A tryptophan stood out at this site on the TlpA family protein disulfide reductase from Thalassotalea, sitting in a loop just ahead of the cysteine pair typical of thioredoxin-like proteins. The binder was an 89-residue helical minibinder. Every structure and outcome here came from computer prediction, with nothing measured at the bench.

Target sequence: MTKFFQRFGSMIFALAVSWCANAGSEPSEQLKSRLSALEGQVVYVDFWASWCGPCRQSFPWLNVMQAQYKSRGFTVLSVNVDAKKSFALAFLEEFPASFEVIYDPKGKIARQYDLRGMPSSFIVDRTGEVVATHVGFNEQKQQQYEQEIIALLK

Starting binder: QAPSPKELLDDMVDFLADVYGESDEIKEAMYEAFEESIKNGGYFSKDSASKIAQAFRERYKKLREKKGKPLTAEELKKILKEVLKEAKQ

Here is the predicted structure of the unmutated complex.
Amino acid sequence: MTKFFQRFGSMIFALAVSWCANAGSEPSEQLKSRLSALEGQVVYVDFWASWCGPCRQSFPWLNVMQAQYKSRGFTVLSVNVDAKKSFALAFLEEFPASFEVIYDPKGKIARQYDLRGMPSSFIVDRTGEVVATHVGFNEQKQQQYEQEIIALLK
Amino acid sequence: QAPSPKELLDDMVDFLADVYGESDEIKEAMYEAFEESIKNGGYFSKDSASKIAQAFRERYKKLREKKGKPLTAEELKKILKEVLKEAKQ
Repeated sequence: MTKFFQRFGSMIFALAVSWCANAGSEPSEQLKSRLSALEGQVVYVDFWASWCGPCRQSFPWLNVMQAQYKSRGFTVLSVNVDAKKSFALAFLEEFPASFEVIYDPKGKIARQYDLRGMPSSFIVDRTGEVVATHVGFNEQKQQQYEQEIIALLK
Repeated sequence: QAPSPKELLDDMVDFLADVYGESDEIKEAMYEAFEESIKNGGYFSKDSASKIAQAFRERYKKLREKKGKPLTAEELKKILKEVLKEAKQ
């Protein structure tokens, strides 16, 4: 009488639980914590990299937007996706940020948000809901994004 | 100490591999395609990385939607090779 009893379902269940348990890594926890702390504000979440050409155009605009609308409850929060932090720092020497930078060198936040391109951004309203998702940046998109932010700051 | 154009492309490939590569095998296939393309020469400006990343994403999305399941290491390698070759134009 051959005794081979194997609980196939237990192995599958354990693997599934392991995948669920991997949610909430340190960079994702940082972003979640910062968004929670900014409750009641309109938050522009900007994803950028040192290799991103249009990010050179968006950074001066983001600094102006934060300075102009901060007193009305607006905050820029950025996520850098460079694998090497030194590349991000070199970019910031040329294009300073007045806003916070969260570093995502392994792309965990980028993967969680299913980024479609670079730059990408989200607008989070005062209730904490993502109400706009953006891909790319140019003069036309700058005007569109600014109008969306102003509408949320009523 | 600004990174070179090749170093920026390297960093962009790391990003693509981390976002679209689900296993070490897939990541290695993408790095292999990139290194092969660099050895064969290519057009590399400060704008190349953004354009390559965008073109990769568009091809990835189109093929993934048509297939309805994750792309294989060979499919991702092929996409990266095609996009890098087109960047020469």

Binder helices 1 and 3 flanked that tryptophan, the target's W51. A script chose the edits, and each candidate was compared with the baseline, meaning the best design so far. Edits were carried forward only when they improved on it. They came in pairs, so neither could take sole credit or blame.

## Candidate 1: positions 8 and 11

The edits were L to I at position 8 and D to N at position 11, both in helix 1. L8 had rested against target S50 and W51, while D11 had hydrogen-bonded to W51 and the backbone of A83 and K84.

Here's what the pair did: it sharply lowered predicted affinity. No reliable binding pose emerged. Isoleucine's branching may have fitted poorly, and asparagine may have been a weaker partner for backbone NH groups than a carboxylate.

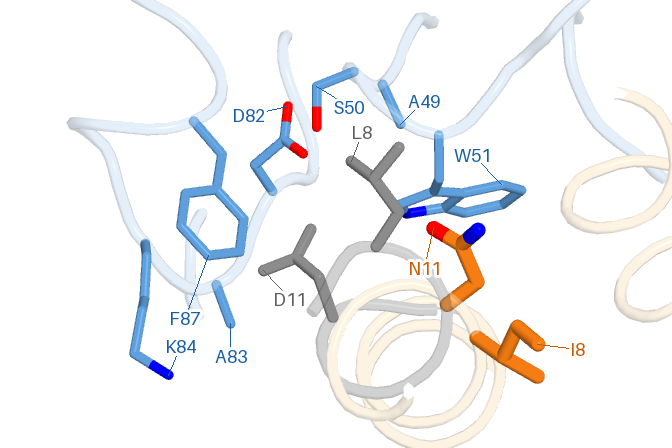
Binder edits L8I and D11N, laid onto the earlier pose near target W51, A83 and K84, with old side chains gray, new ones orange and target residues blue. Only one of the repeated predictions is pictured each time, with dashes for its possible hydrogen bonds; some don't hold up in repeat predictions, and the text doesn't count them.

## Candidate 2: positions 8 and 33

This one changed L to M at position 8, beside target S50 and W51, and A to M at position 33, where the helix 2 alanine had made no consistent target contact.

The mutant was expected to bind far less avidly than the baseline. Its placement was uncertain, leaving no contacts to explain why, though a larger residue at 33 could have disturbed the binder's own fold.

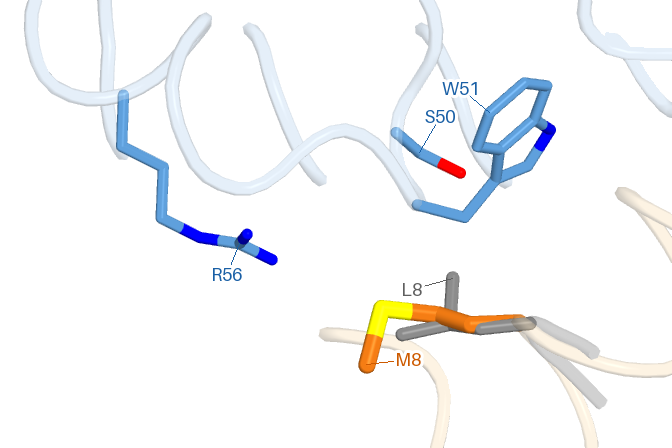
Binder edit L8M with target S50, W51 and R56.

## Candidate 3: positions 8 and 50

L to M at position 8 came with S to F at position 50. The leucine had bordered target W51, and the helix 3 serine had hydrogen-bonded to the backbone of W51 and G53.

Judged against the baseline, the edits conferred greatly diminished predicted binding. The model could not settle on a complex. Phenylalanine lacked the hydroxyl and probably crowded the cysteine loop.

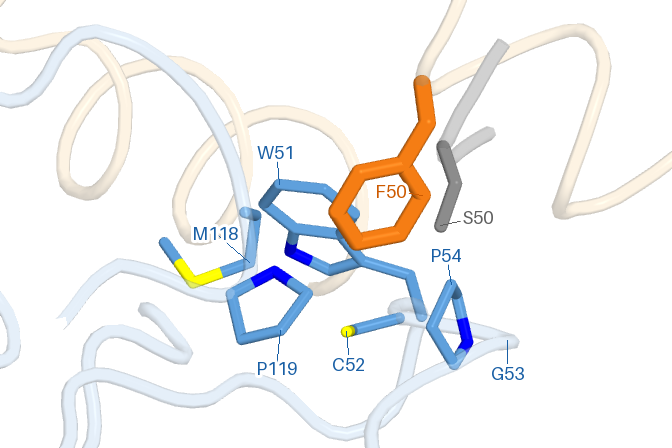
Binder edit S50F, laid onto the earlier pose near target W51, C52 and G53.

## Candidate 4: positions 8 and 15

Next came L to F at position 8 and F to L at position 15. Both original residues had touched target W51, with F15 also reaching V81.

The modelled complex held together much less tightly than the baseline, and its geometry was unreliable. The swap kept the overall composition, so the shape of each side chain around W51 probably mattered more than total hydrophobicity.

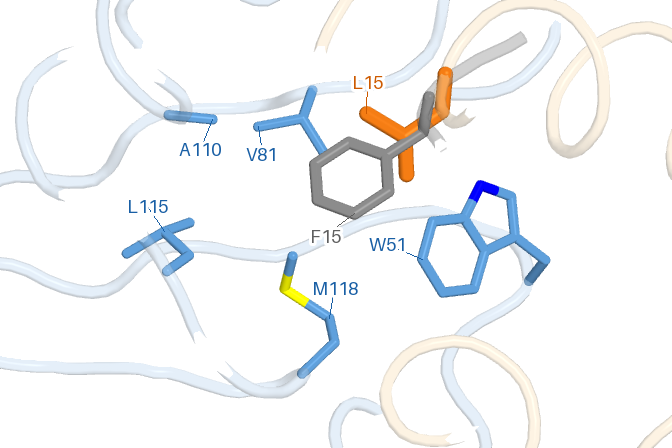
Binder edit F15L with target W51, V81 and M118.

## Candidate 5: positions 14 and 22

The edits were D to E at position 14 and E to K at position 22. D14 had leaned on target A83, and loop residue E22 had formed a salt bridge with R111.

For this mutant, predicted target binding was severely diminished. No trustworthy pose resulted. Putting a positive charge where an acid had paired with arginine was a plausible cause, though the longer residue at 14 could also have contributed.

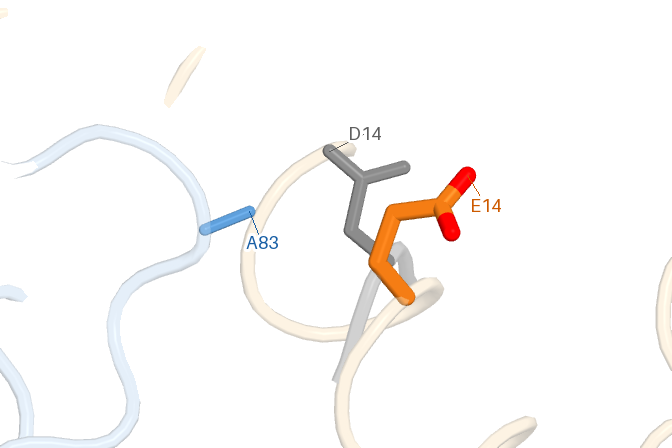
Binder edit D14E with target A83.

## Candidate 6: positions 46 and 54

This candidate changed K to E at position 46 and Q to N at position 54. K46, in a loop, had only grazed target W51, and Q54, in helix 3, had lacked any lasting target contact.

The prediction classed it as affinity-enhancing, and both edits entered the baseline. E46 formed a salt bridge with target R56, while N54 lay against G117 and hydrogen-bonded to the M118 backbone. Complementary charge and a shorter amide within reach of the backbone probably suited these spots. Binder D18 and Y20 also gained hydrogen bonds to target R111 and L115, although E22 lost its salt bridge.

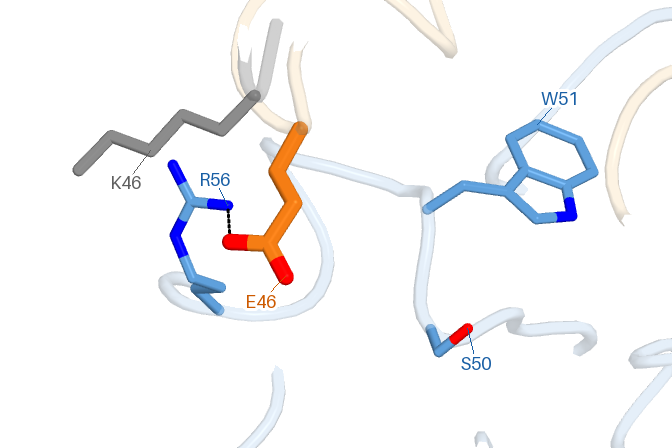
Binder edit K46E with target S50, W51 and R56.

## Candidate 7: positions 18 and 57

The edits were D to N at position 18 and R to L at position 57. D18 had touched target K106 and R111. R57 had paired with D114 and hydrogen-bonded to the L115 backbone, but sat near the like-charged R116.

Here's what these edits did: they raised predicted affinity, and both joined the baseline. N18 hydrogen-bonded to the target P105 backbone, plausibly because an amide can donate to a carbonyl where aspartate cannot. L57 settled against R116 and G117, probably relieving repulsion, while binder K61 took over the links to D114 and L115.

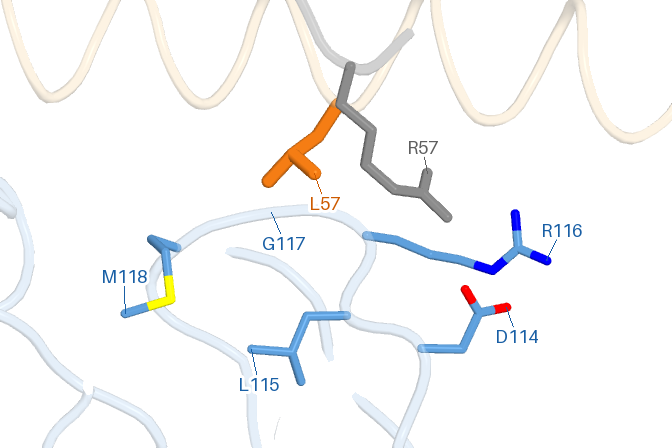
Binder edit R57L with target D114, L115, R116 and G117.

## Candidate 8: positions 8 and 62

L to M at position 8 was paired with K to E at position 62. L8 had contacted target S50 and W51, while K62 had stayed off the interface.

This mutant was predicted to bind less avidly than the baseline. M8 kept W51 but lost S50, binder D11 lost its side-chain contact with A83, and E62 found no partner. Flexible methionine may have filled the space less snugly than leucine.

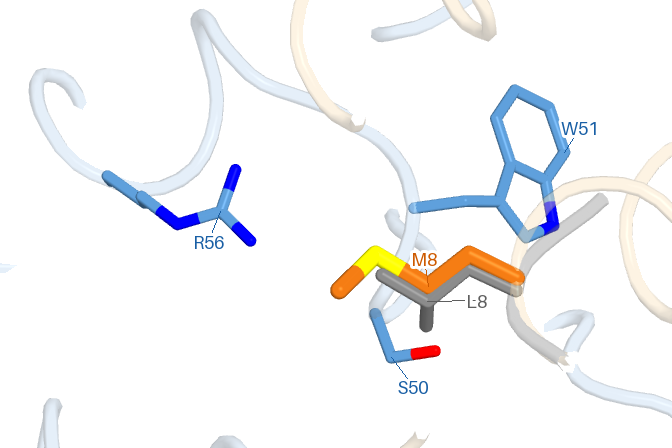
Binder edit L8M with target S50, W51 and R56.

## Candidate 9: positions 8 and 16

Here L to M at position 8, next to target S50 and W51, accompanied L to I at position 16, which had made no regular target contact.

Judged against the baseline, the pair conferred diminished binding in the model. M8 again lost S50, and I16 stayed uninvolved. Binder F15 gained target L115 and M118, but D11 lost its hydrogen bond to K84, suggesting that helix 1 had shifted.

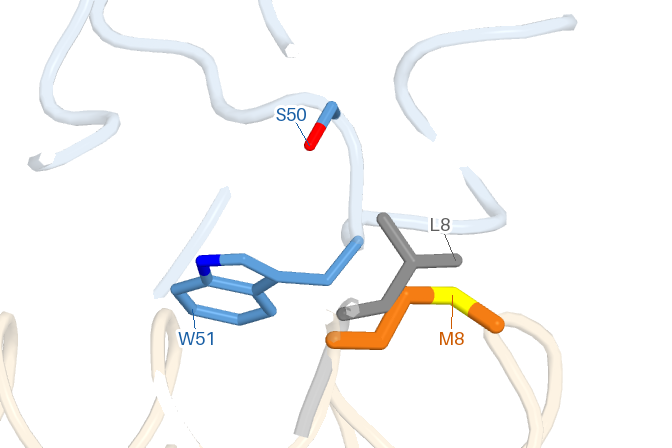
Binder edit L8M with target S50 and W51.

## Candidate 10: positions 1 and 57

The edits were Q to M at position 1 and L to F at position 57. Q1 had brushed target A90, and L57 had covered R116 and G117.

The variant's complex was computed to be less tight than the baseline's. Both new residues kept the same partners, but binder V19 lost target G107 and A110, and binder S50 lost C52. The larger ring may have propped the binder slightly away.

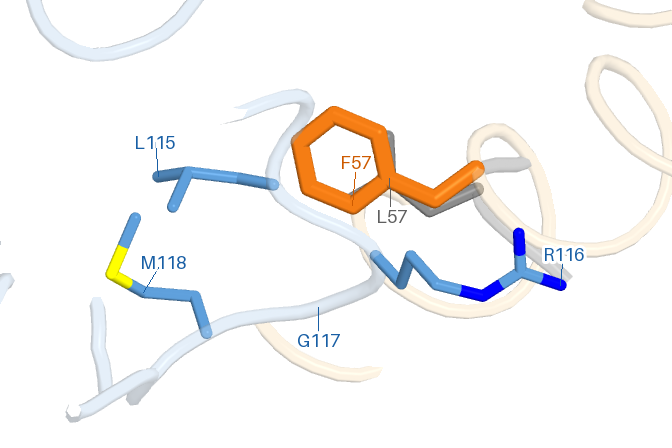
Binder edit L57F with target R116 and G117.

## Candidate 11: positions 21 and 22

This one put G to W at position 21 and E to W at position 22. Both loop residues had been in marginal contact with target R111.

Predicted target binding was diminished for this mutant. W21 lay against R111 and W22 found no stable partner, while binder V19 lost target G107 and A110. Removing glycine and adding bulk may have distorted the end of helix 1.

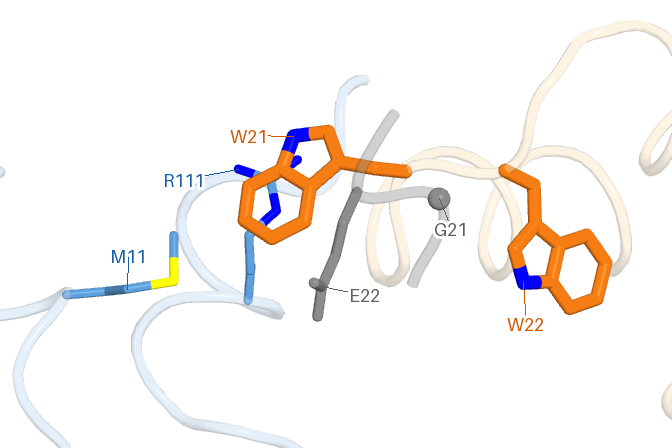
Binder edits G21W and E22W with target R111.

## Candidate 12: positions 47 and 61

The edits were D to K at position 47 and K to V at position 61, both in helix 3. D47 had formed a salt bridge with target R56. K61 had formed one with D114, besides hydrogen-bonding to the L115 backbone and touching R116.

The computed classification was affinity-reducing. K47 left the interface and V61 retained only R116. Binder R64 picked up D114, which apparently did not make up for the lost polar links.

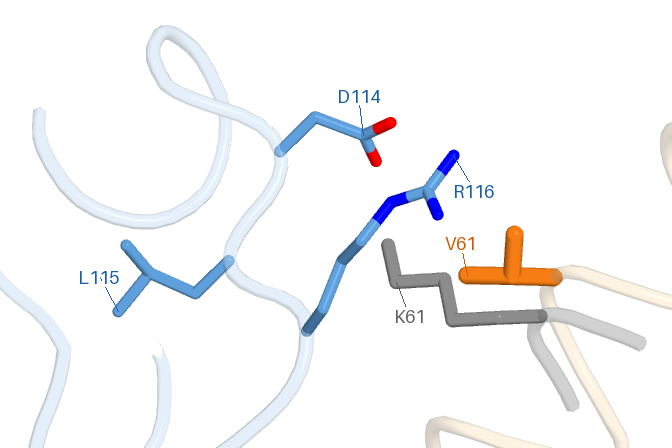
Binder edit K61V with target D114, L115 and R116.

## Candidate 13: positions 46 and 57

Next were E to Y at position 46 and L to N at position 57. In this baseline E46 had only skimmed target R56, while L57 had lain over R116 and G117.

Here's what the pair did to the binder: it lowered predicted affinity. Y46 reached W51 and R56, and N57 hydrogen-bonded to the R116 backbone but lost G117. Binder V19 and S50 also shed contacts. A compact nonpolar side chain may have suited position 57 better.

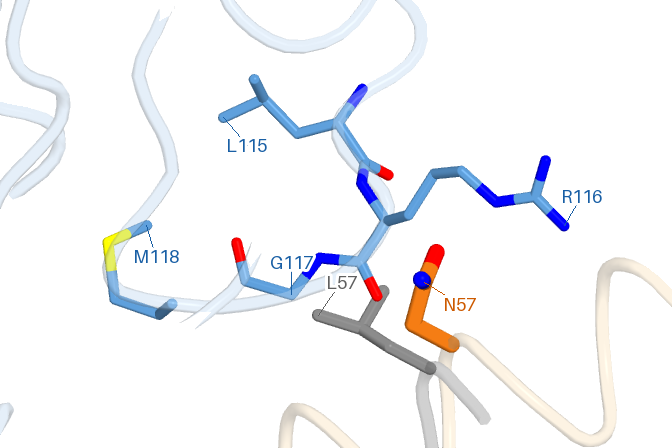
Binder edit L57N with target R116 and G117.

## Candidate 14: positions 11 and 61

This candidate changed D to E at position 11 and K to N at position 61. D11 had hydrogen-bonded to the target backbone at A83 and K84, and K61 had engaged D114, L115 and R116.

The mutant was expected to bind less avidly than the baseline. E11 preserved aspartate's contacts, but N61 kept only R116, probably being too short and uncharged to hold D114. Binder N18 also lost its bond to P105, so the longer acid may have nudged helix 1.

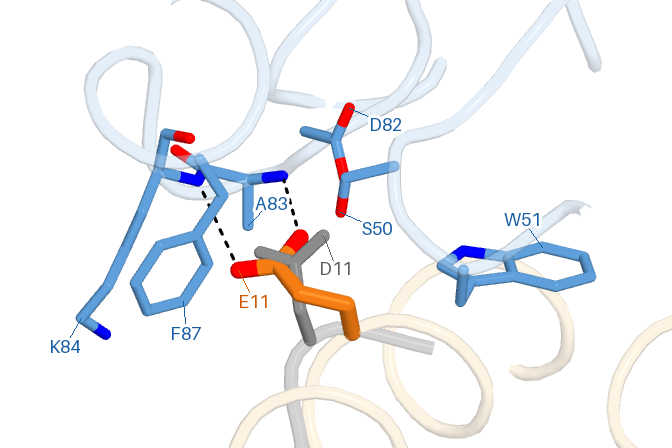
Binder edit D11E with target W51, D82, A83 and K84.

## Candidate 15: positions 11 and 19

The edits were D to F at position 11 and V to W at position 19. D11 had sat between target W51 and F87, bonding to the A83 and K84 backbone. V19 had nestled against G107, A110 and R111.

Judged against the baseline, they conferred drastically diminished predicted binding. No dependable pose was found. Phenylalanine could not replace the hydrogen bonds, and tryptophan was probably too large for valine's niche.

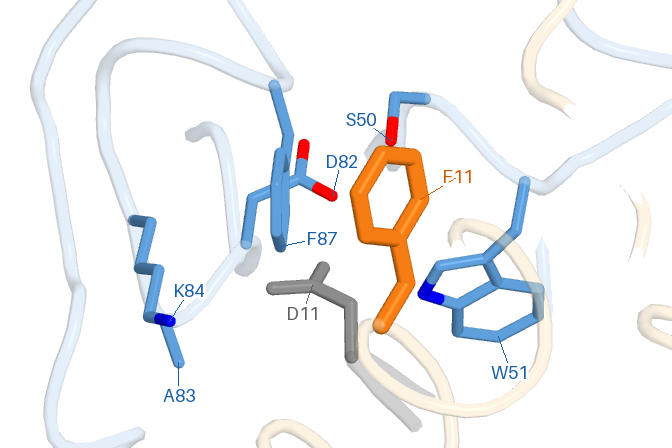
Binder edit D11F with target W51, A83, K84 and F87.

## Candidate 16: positions 22 and 54

E to Y at position 22 came with N to M at position 54. E22 had been at the fringe of target R111, and N54 had hydrogen-bonded to the M118 backbone.

The modelled complex was far less tight than the baseline. Y22 made no persistent contact, and M54 touched G117 and M118 without the hydrogen bond. Binder Y20 lost its bond to L115 too, suggesting that nonpolar contact was a poor substitute along this stretch of backbone.

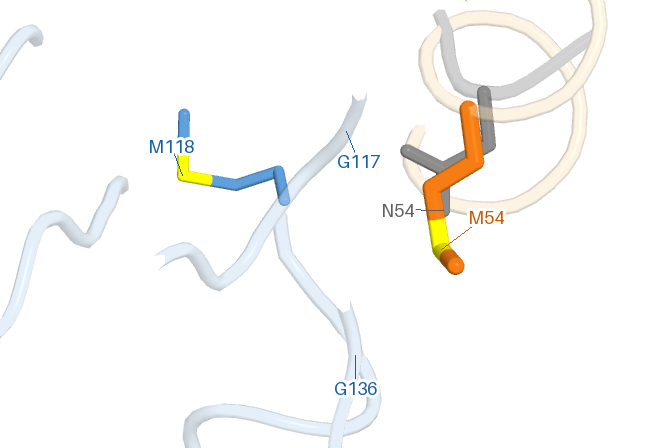
Binder edit N54M with target G117 and M118.

## Candidate 17: positions 18 and 47

The edits were N to K at position 18 and D to V at position 47. N18 had bonded to the target P105 backbone beside K106, and D47 had paired with R56.

This mutant's predicted target binding was greatly diminished. K18 kept the bond and added G107, but V47 lost R56, and binder D11 lost its bond to K84. The missing salt bridge and a new positive charge near K106 may both have hurt.

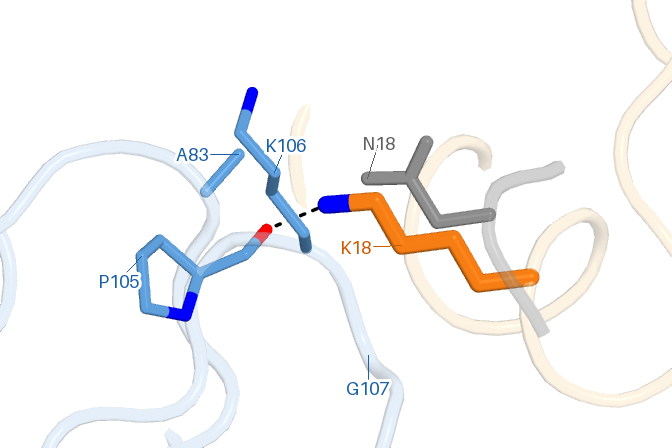
Binder edit N18K with target P105, K106 and G107.

## Candidate 18: positions 15 and 61

This one changed F to E at position 15 and K to I at position 61. F15 had contacted target W51 and V81, and K61 had linked to D114, L115 and R116.

It was classed as strongly affinity-reducing by the prediction. E15 lost W51 and sat near the target's acidic D104, while I61 kept only R116. Charge in a hydrophobic patch was probably costly, and binder R64 pairing with D114 did not rescue it.

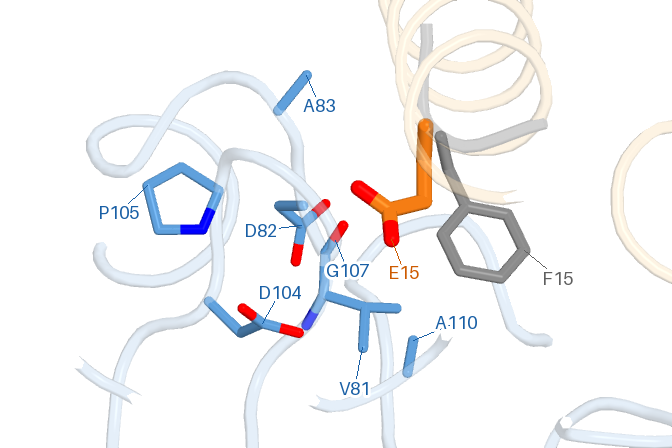
Binder edit F15E with target V81 and D104.

## What this target wanted

The best design was candidate 7, carrying K to E at position 46, Q to N at 54, D to N at 18 and R to L at 57. It was predicted to bind far better than the start, with a confidently modelled interface.

Final binder: QAPSPKELLDDMVDFLANVYGESDEIKEAMYEAFEESIKNGGYFSEDSASKIANAFLERYKKLREKKGKPLTAEELKKILKEVLKEAKQ

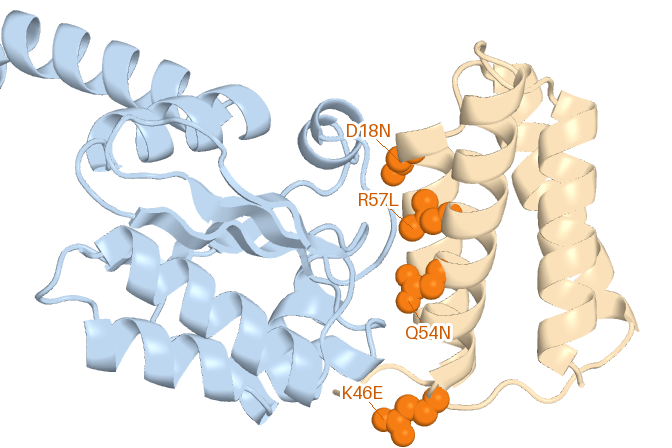
The whole final complex, with the target pale blue, the binder pale orange and side chains that differ from the start as orange spheres.

As far as paired edits could show, the predictions favored a close nonpolar fit around target W51, supplied by binder L8, M12, F15, A49 and A53. They favored moderate hydrophobic side chains at V19, against target G107 and A110, and at L57, against R116 and G117.

Short polar residues suited the target's exposed backbone: binder D11 at A83 and K84, N18 at P105, S50 at G53 and N54 at M118. Around the rim, the predictions favored complementary charges, with binder acids at 46 and 47 near target R56 and a lysine at 61 reaching D114.

The things to avoid were replacing L8, adding aromatic bulk at 11, 19, 50 or 57, putting charge at 15, and giving up the salt bridges at 47 and 61. Extra contacts did not guarantee better predicted binding, since several candidates gained new ones while loosening those already in place.